Q: What is the target?

A: It is a DUF4258 domain-containing protein from Pseudomonadota, possibly just one domain of it.

Q: Here is the target sequence: MQASKHAQIRCQQRGIAPFVIDLLLRFGARVPVGKSTEKIFFDKRSRKHVMSYTGGRIKATDEGLNVYAIVNGSKVITTGHRLKKINRH

And here is the starting minibinder: MIKEIKEKLRLLRKYGKDPSPERYAKLDKLIKKMVKIAKNDPELKFYLEIRKNFQKSFYKQDKKKMTDEDVNILINLMEDILDIAEEKAAQ

Co-folded model of the target and the binder:
Amino acid sequence: MQASKHAQIRCQQRGIAPFVIDLLLRFGARVPVGKSTEKIFFDKRSRKHVMSYTGGRIKATDEGLNVYAIVNGSKVITTGHRLKKINRH
Amino acid sequence: MIKEIKEKLRLLRKYGKDPSPERYAKLDKLIKKMVKIAKNDPELKFYLEIRKNFQKSFYKQDKKKMTDEDVNILINLMEDILDIAEEKAAQ
């Protein structure tokens, strides 16, 4: 899966490490949001997978996992931070 | 025009705890302006189609409400598109 030039710029601007995006693409939950387009984010199960994969170095509750990506086909369109718990409804 | 749209998006994000129909109508109005910006640019049109299809997917799910998180993602996509448009204009 390739990141667009603009998605790479968004990662830098928003302080999202490339390795976190790699984890997201590998383990993240996927929800269809249009033709060939998916929203990818860490849910409860995928967070536990990341914790197991990293030998506990990244905890399932790590705030650094509070990210999402929008992908179309094989391309990462954009990425960003999810809203915090207080605003999740 | 781009700066004005960005400011309106910033204000709409601050009201994100109340996903009212009026808020969605304001977002649709801004999308129409962005279509004009993207008139002759296939790359911007592509990103706008992704943005439009994202919102349309909630209508297909028989849902009456998008979450504040989904609205935040929609606004982020619109800002991304405007940033790309500004980058192109600076060349």

Where do they meet?

A: Every verdict on binding here, like every structure, is computed rather than measured. The target's strands offer a hydrophobic patch of Val33, Tyr68, Ile70 and Ile77, flanked by a helix bearing His6, Arg10 and Arg14 and a loop bearing Arg82 and Leu83. The binder's third and fourth helices cover the patch with nonpolar side chains and meet the arginines with acidic ones.

Q: The starting binder is our baseline. What happens with phenylalanine 46 to tryptophan, isoleucine 50 to tyrosine and isoleucine 73 to glycine?

A: The predicted effect is strongly negative, and no reliable pose emerges. Binder Phe46 and Ile50 normally rest on target Asn72 and Ile77, and binder Ile73 on target Tyr68 and Ile70. Larger rings may crowd the first spot while glycine empties the second.

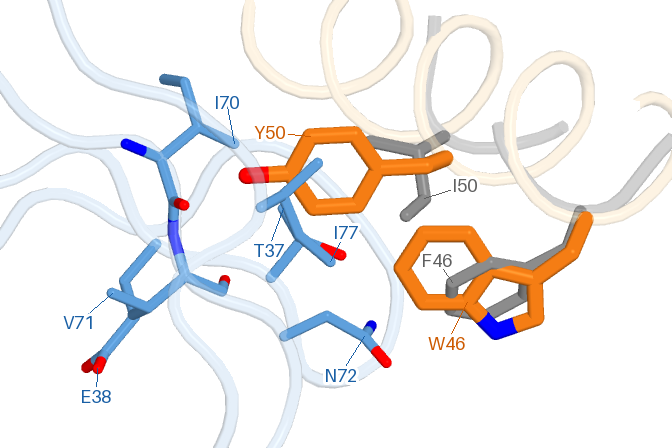
Isoleucine 50 to tyrosine and phenylalanine 46 to tryptophan are overlaid on the baseline pose, with old side chains gray, new ones orange and target residues, including Asn72 and Ile77, blue. These views use one predicted model apiece and draw its polar contacts as dashes; the discussion ignores those that don't recur across predictions.

Q: What about isoleucine 50 to valine, aspartate 68 to asparagine and aspartate 83 to glutamate?

A: This round has a large negative predicted effect. The shorter valine only grazes the target's strands, and binder Phe54 loses its backbone hydrogen bond to target Val33. A new salt bridge from binder Glu83 to target Arg10 apparently cannot compensate.

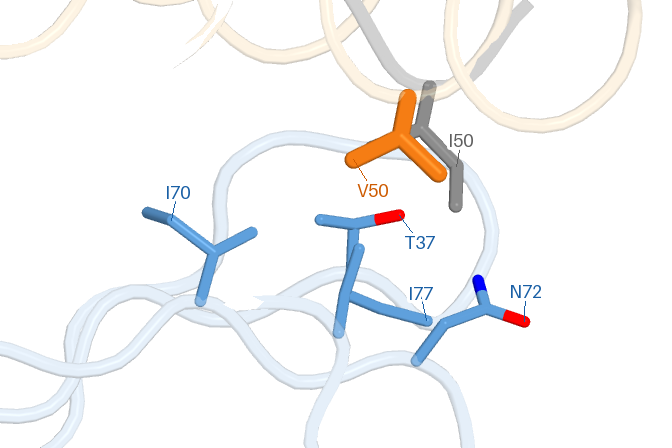
Isoleucine 50 to valine appears beside target Thr37, Ile70, Asn72 and Ile77.

Q: And phenylalanine 54 to methionine, threonine 67 to serine and aspartate 80 to asparagine?

A: The predicted effect is positive, and all three enter the baseline. Flexible Met54 gives up the backbone hydrogen bond but reaches target Thr37 as well as Val33 and Ile70, while binder Phe58 settles onto that valine. Binder Asn80 trades salt bridges for a hydrogen bond to target Arg14, and loop position 67 makes no lasting contact. Better packing may explain the gain, though no mutation is isolated.

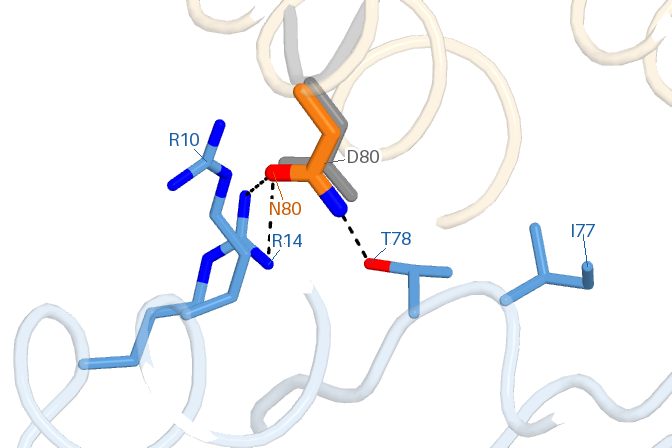
Aspartate 80 to asparagine is shown with target Arg10, Arg14 and Thr78.

Q: From there, how do serine 57 to asparagine, asparagine 72 to glutamine and isoleucine 73 to proline fare?

A: Their predicted effect is strongly negative. All three positions keep their partners, although binder Phe58 leaves target Val33. Proline lacks the backbone hydrogen a helix needs, so it may destabilize the fourth helix.

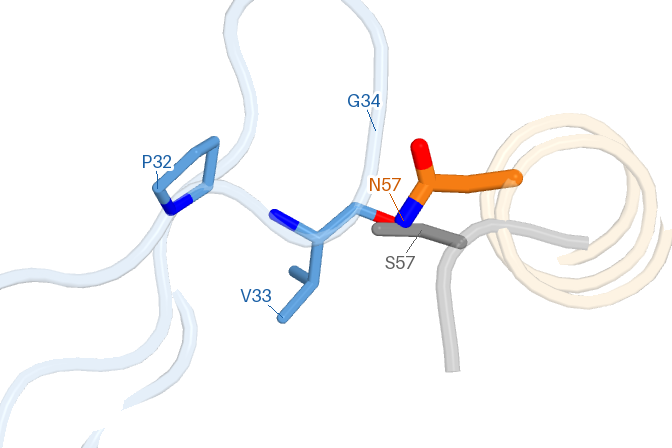
Serine 57 to asparagine is drawn by target Pro32, Val33 and Gly34.

Q: What follows from aspartate 70 to glutamate, isoleucine 73 to threonine and leucine 77 to phenylalanine?

A: The predicted effect is negative. Binder Phe77 gains packing on the strands, but Thr73 exchanges target Ile70 for Lys39, and binder Phe46 and Ile50 come off target Ile77. The new contacts may not repay the lost hydrophobic ones.

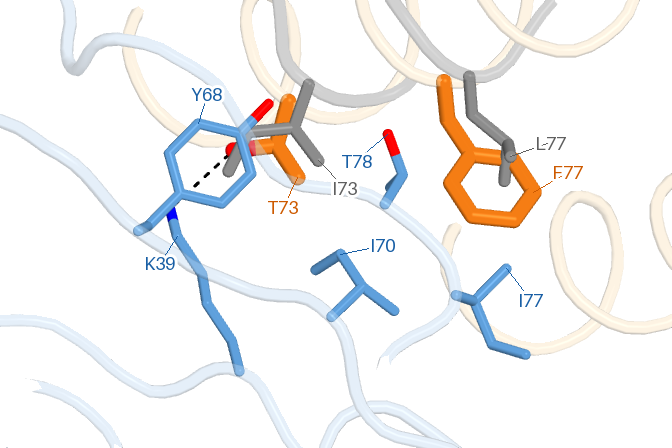
Isoleucine 73 to threonine and leucine 77 to phenylalanine appear with target Lys39, Tyr68, Ile70 and Ile77.

Q: How about serine 57 to leucine, asparagine 72 to methionine and isoleucine 84 to histidine?

A: The prediction is a large negative effect. Each keeps its partner, and His84 adds a hydrogen bond to target His6. Binder Phe46 and Met54 lose target Ile77 and Thr37 respectively, which only partly explains such a drop.

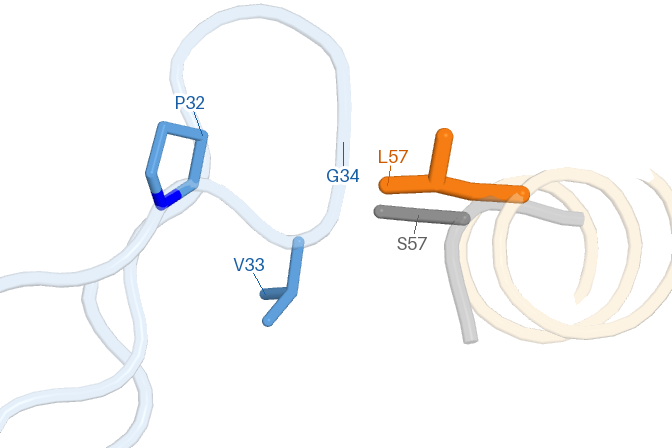
Serine 57 to leucine is shown near target Pro32, Val33 and Gly34.

Q: And phenylalanine 58 to serine, aspartate 68 to glutamate and isoleucine 73 to phenylalanine?

A: The predicted effect is sharply negative, and the binder cannot be placed with confidence. Serine removes the ring covering target Val33, while phenylalanine may be too bulky against target Tyr68 and Ile70.

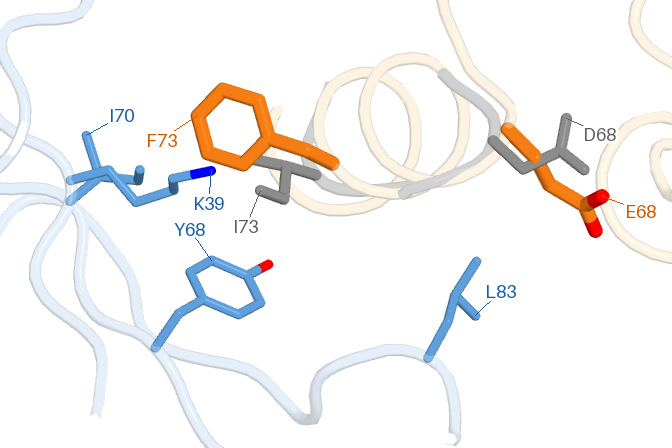
Isoleucine 73 to phenylalanine and aspartate 68 to glutamate are overlaid on the baseline pose near target Tyr68, Ile70 and Leu83.

Q: What do asparagine 72 to glutamine, asparagine 76 to aspartate and asparagine 80 to aspartate do?

A: Their predicted effect is neutral, so the baseline stands. Binder positions 72 and 76 keep target Leu83 and Tyr68, and Asp80 regains salt bridges to target Arg10 and Arg14. Extra charge pairing brings no net predicted gain in this combination.

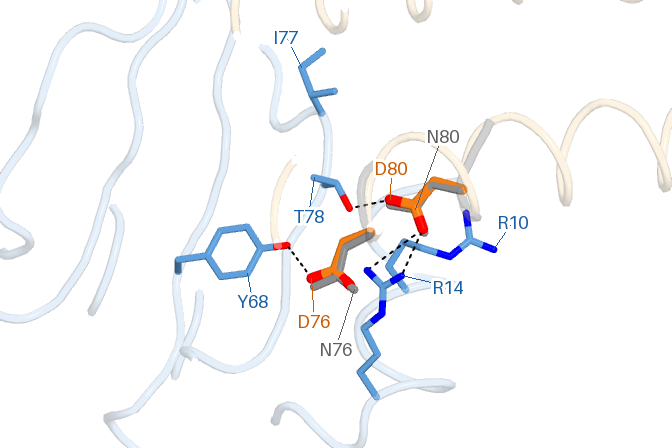
Asparagine 80 to aspartate and asparagine 76 to aspartate appear with target Arg10, Arg14 and Tyr68.

Q: What about isoleucine 73 to leucine, glutamate 79 to alanine and glutamate 87 to aspartate?

A: A strongly negative effect is predicted. Leu73 still meets target Tyr68 and Ile70, Asp87 still pairs with target Arg10, and Ala79 loses only a glancing touch on target Arg14. The contacts leave this unexplained.

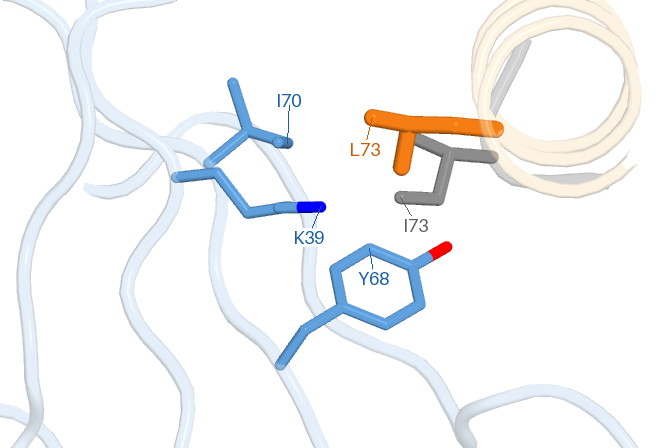
Isoleucine 73 to leucine is drawn against target Lys39, Tyr68 and Ile70.

Q: And methionine 54 to arginine with glutamate 69 to glutamine?

A: The pair's predicted effect is strongly negative. The binder adopts a different pose, with neither position holding the target. Arginine probably suits the nonpolar surface at target Val33 and Ile70 poorly, and neutral glutamine cannot keep the salt bridge to target Arg82.

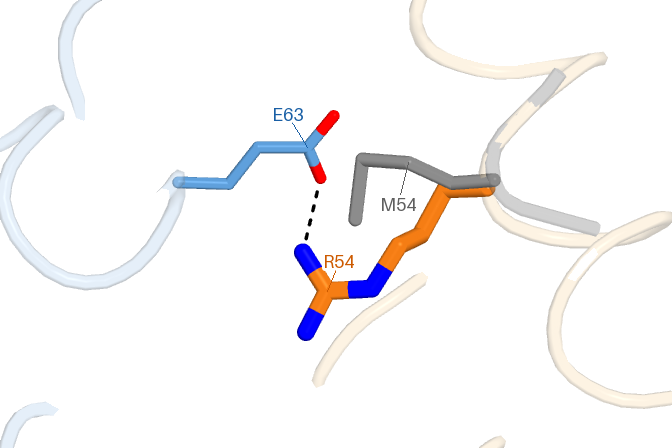
Methionine 54 to arginine appears near target Glu63, with the old binder laid onto the new pose.

Q: How does a round of glutamate 43 to tyrosine, isoleucine 50 to aspartate and phenylalanine 58 to leucine go?

A: It has a large negative predicted effect and yields no dependable pose. Aspartate would bury a charge against target Ile77, which is likely costly, and the glutamate that hydrogen bonds to target His6 is gone.

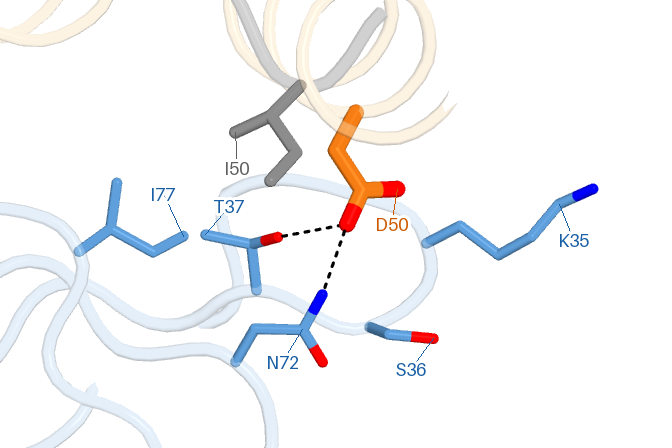
Isoleucine 50 to aspartate is shown with target Thr37, Asn72 and Ile77.

Q: What of isoleucine 50 to valine, isoleucine 73 to leucine and aspartate 83 to valine?

A: The predicted effect is heavily negative. Positions 50 and 73 keep their partners, but Val83 loses the salt bridge to target Arg10, and binder Glu69 loses its own to target Arg82. Subtle changes in shape may add to those losses.

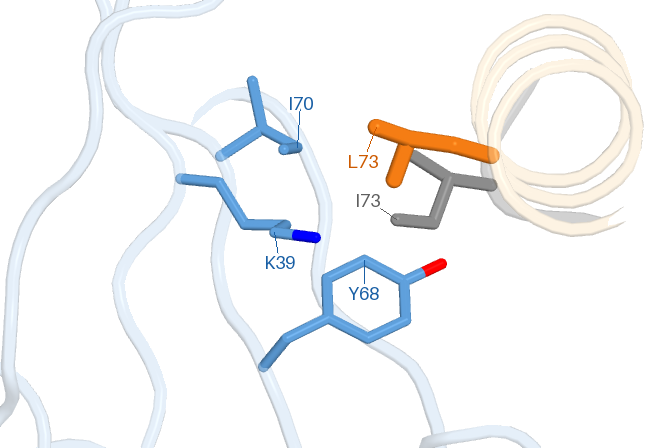
Isoleucine 73 to leucine sits beside target Lys39, Tyr68 and Ile70.

Q: And glutamate 69 to methionine with asparagine 80 to valine?

A: Here the predicted effect is negative. The pose shifts, Met69 lies against target Arg82 without a charge to pair with it, and Val80 cannot hydrogen bond to target Arg14 or Thr78. Binder Arg13 also nears target Arg14, possibly adding repulsion.

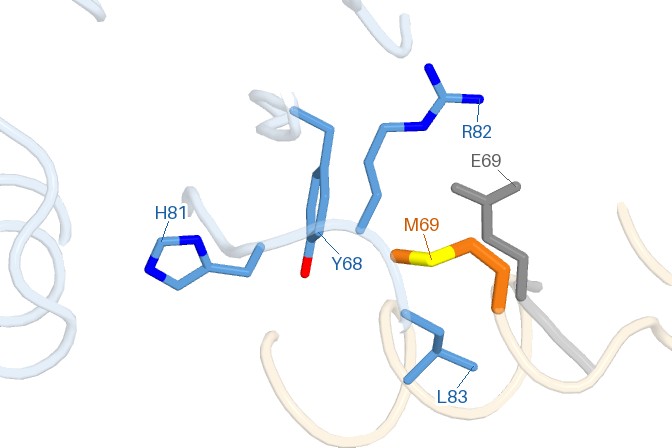
Glutamate 69 to methionine appears among target Tyr68, Arg82 and Leu83.

Q: What comes of tyrosine 47 to tryptophan and aspartate 83 to glutamine?

A: Together they have a strongly negative predicted effect. Trp47 adds target Lys75 to its contacts, but the binder shifts, and its Phe46 and Ile50 lose target Ile77. The larger ring may displace its neighbors, while Gln83 forfeits the salt bridge to target Arg10.

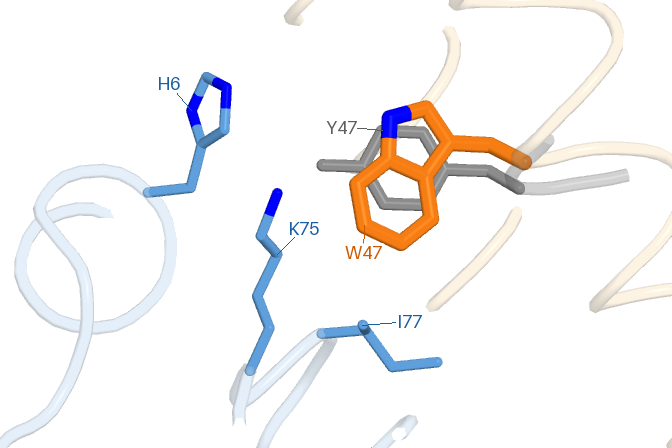
Tyrosine 47 to tryptophan is drawn with target His6, Lys75 and Ile77.

Q: How about glutamine 61 to arginine, aspartate 70 to tyrosine and glutamate 87 to serine?

A: The predicted effect is negative. Arg61 gains a hydrogen bond to the backbone of target Pro32, but Tyr70 and Ser87 find no stable partner. Losing the salt bridge from position 87 to target Arg10 may outweigh that gain.

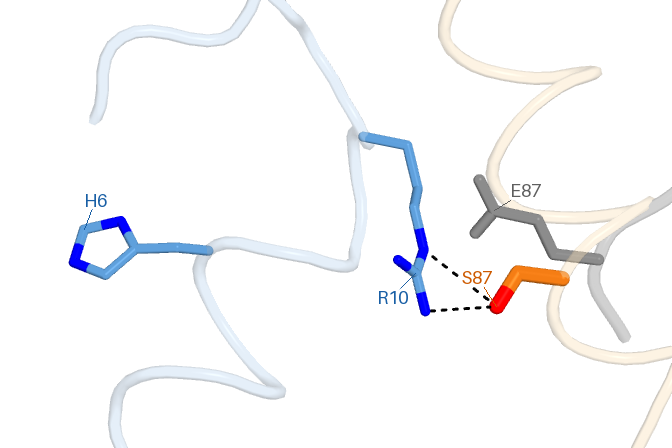
Glutamate 87 to serine is shown near target His6 and Arg10.

Q: And asparagine 72 to histidine with asparagine 80 to aspartate?

A: A positive effect is predicted, and both join the baseline. His72 stays against target Leu83 and adds a hydrogen bond to the backbone of target His81. Asp80 turns a hydrogen bond with target Arg14 into a salt bridge. The earlier neutral round also includes Asp80, which hints that histidine matters without isolating it.

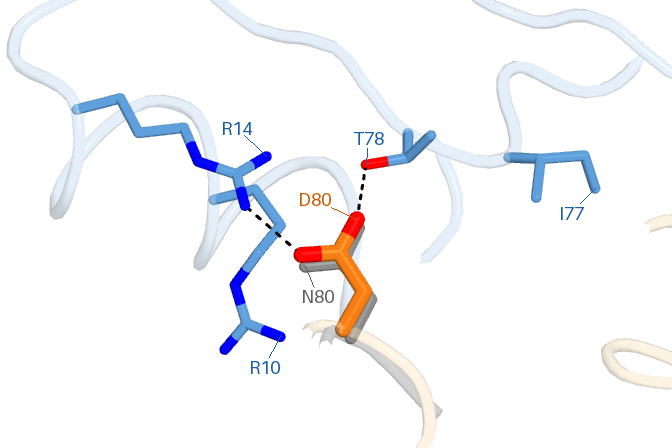
Asparagine 80 to aspartate appears with target Arg10, Arg14 and Thr78.

Q: What about lysine 29 to arginine and asparagine 53 to aspartate?

A: The predicted effect is neutral, and neither is kept. Position 29, on the second helix, has no lasting target contact, and position 53 only brushes target Val33, Gly34 and Lys35 either way.

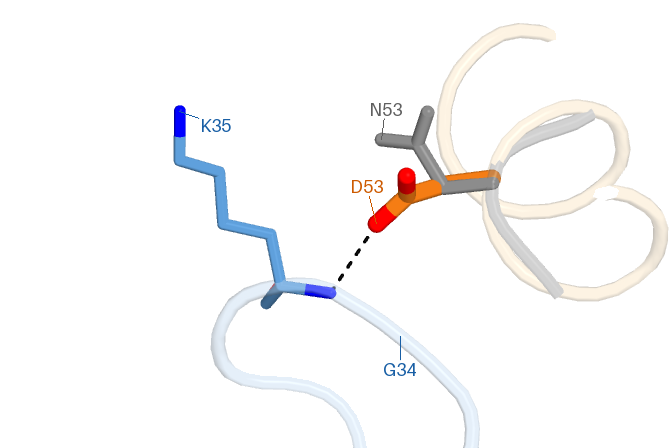
Asparagine 53 to aspartate is drawn beside target Gly34 and Lys35.

Q: How do isoleucine 50 to phenylalanine, phenylalanine 58 to tyrosine and aspartate 68 to glutamate fare?

A: Their predicted effect is strongly negative. Phe50 spreads onto target Thr37 and Ile70, while binder Met54 loses target Val33 and Thr37, and binder Phe46 loses target Ile77. The other two mutations change few contacts, so the new ring may be crowding its neighbors.

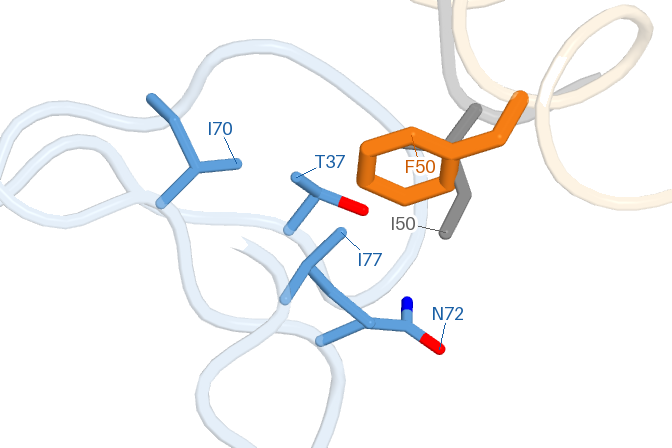
Isoleucine 50 to phenylalanine appears against target Thr37, Ile70, Asn72 and Ile77.

Q: And aspartate 68 to asparagine, aspartate 80 to leucine and aspartate 83 to asparagine?

A: Essentially no change is predicted, so the baseline stays. Leu80 loses the salt bridge and hydrogen bond but rests on target Arg10 and Thr78, so packing may substitute for polar bonds. The other two positions remain marginal.

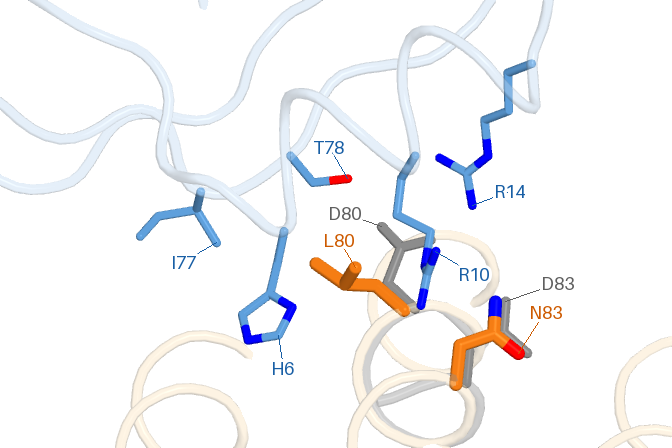
Aspartate 80 to leucine and aspartate 83 to asparagine are shown with target Arg10, Arg14 and Thr78.

Q: Which design is best overall?

A: The predictions favor the current baseline, whose interface is confidently modelled. It differs from the start by phenylalanine 54 to methionine, threonine 67 to serine and asparagine 72 to histidine, with position 80 back at aspartate. Its sequence is: MIKEIKEKLRLLRKYGKDPSPERYAKLDKLIKKMVKIAKNDPELKFYLEIRKNMQKSFYKQDKKKMSDEDVHILINLMEDILDIAEEKAAQ

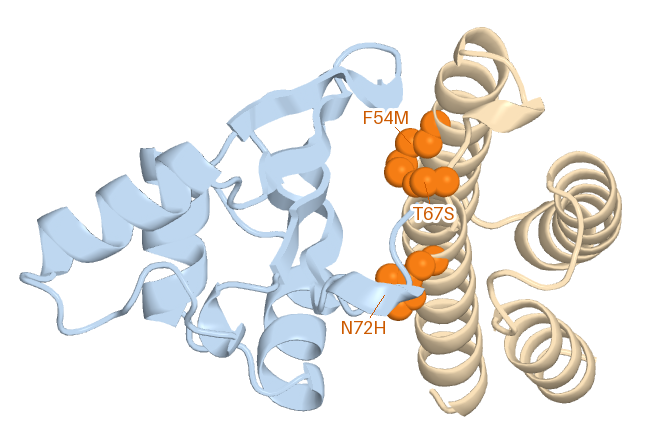
The final complex shows the target in pale blue, the binder in pale orange and side chains that differ from the start as orange spheres.

Q: What does this target want from a binder?

A: The predictions favor closely fitted hydrophobic side chains over the target's strands. Binder Phe46, Tyr47 and Ile50 cover target Ile77, binder Met54 and Phe58 cover target Val33, and binder Ile73 covers target Tyr68 and Ile70. Isoleucine looks safest at positions 50 and 73: every round replacing either is negative, though always with other mutations present.

Around that core, they favor binder Glu69 and Glu87 opposite target Arg82 and Arg10, and hydrogen bonds from binder Glu43, His72 and Asn76 to target His6, His81 and Tyr68 respectively. Binder position 80 seems more tolerant, with aspartate in the best design and asparagine or leucine accommodated.

They disfavor designs that put charge, glycine or proline in the core, enlarge side chains around target Ile77, or strip away the acids at binder positions 69 and 87. A new contact is not expected to help binding when it comes at the expense of its neighbors' packing.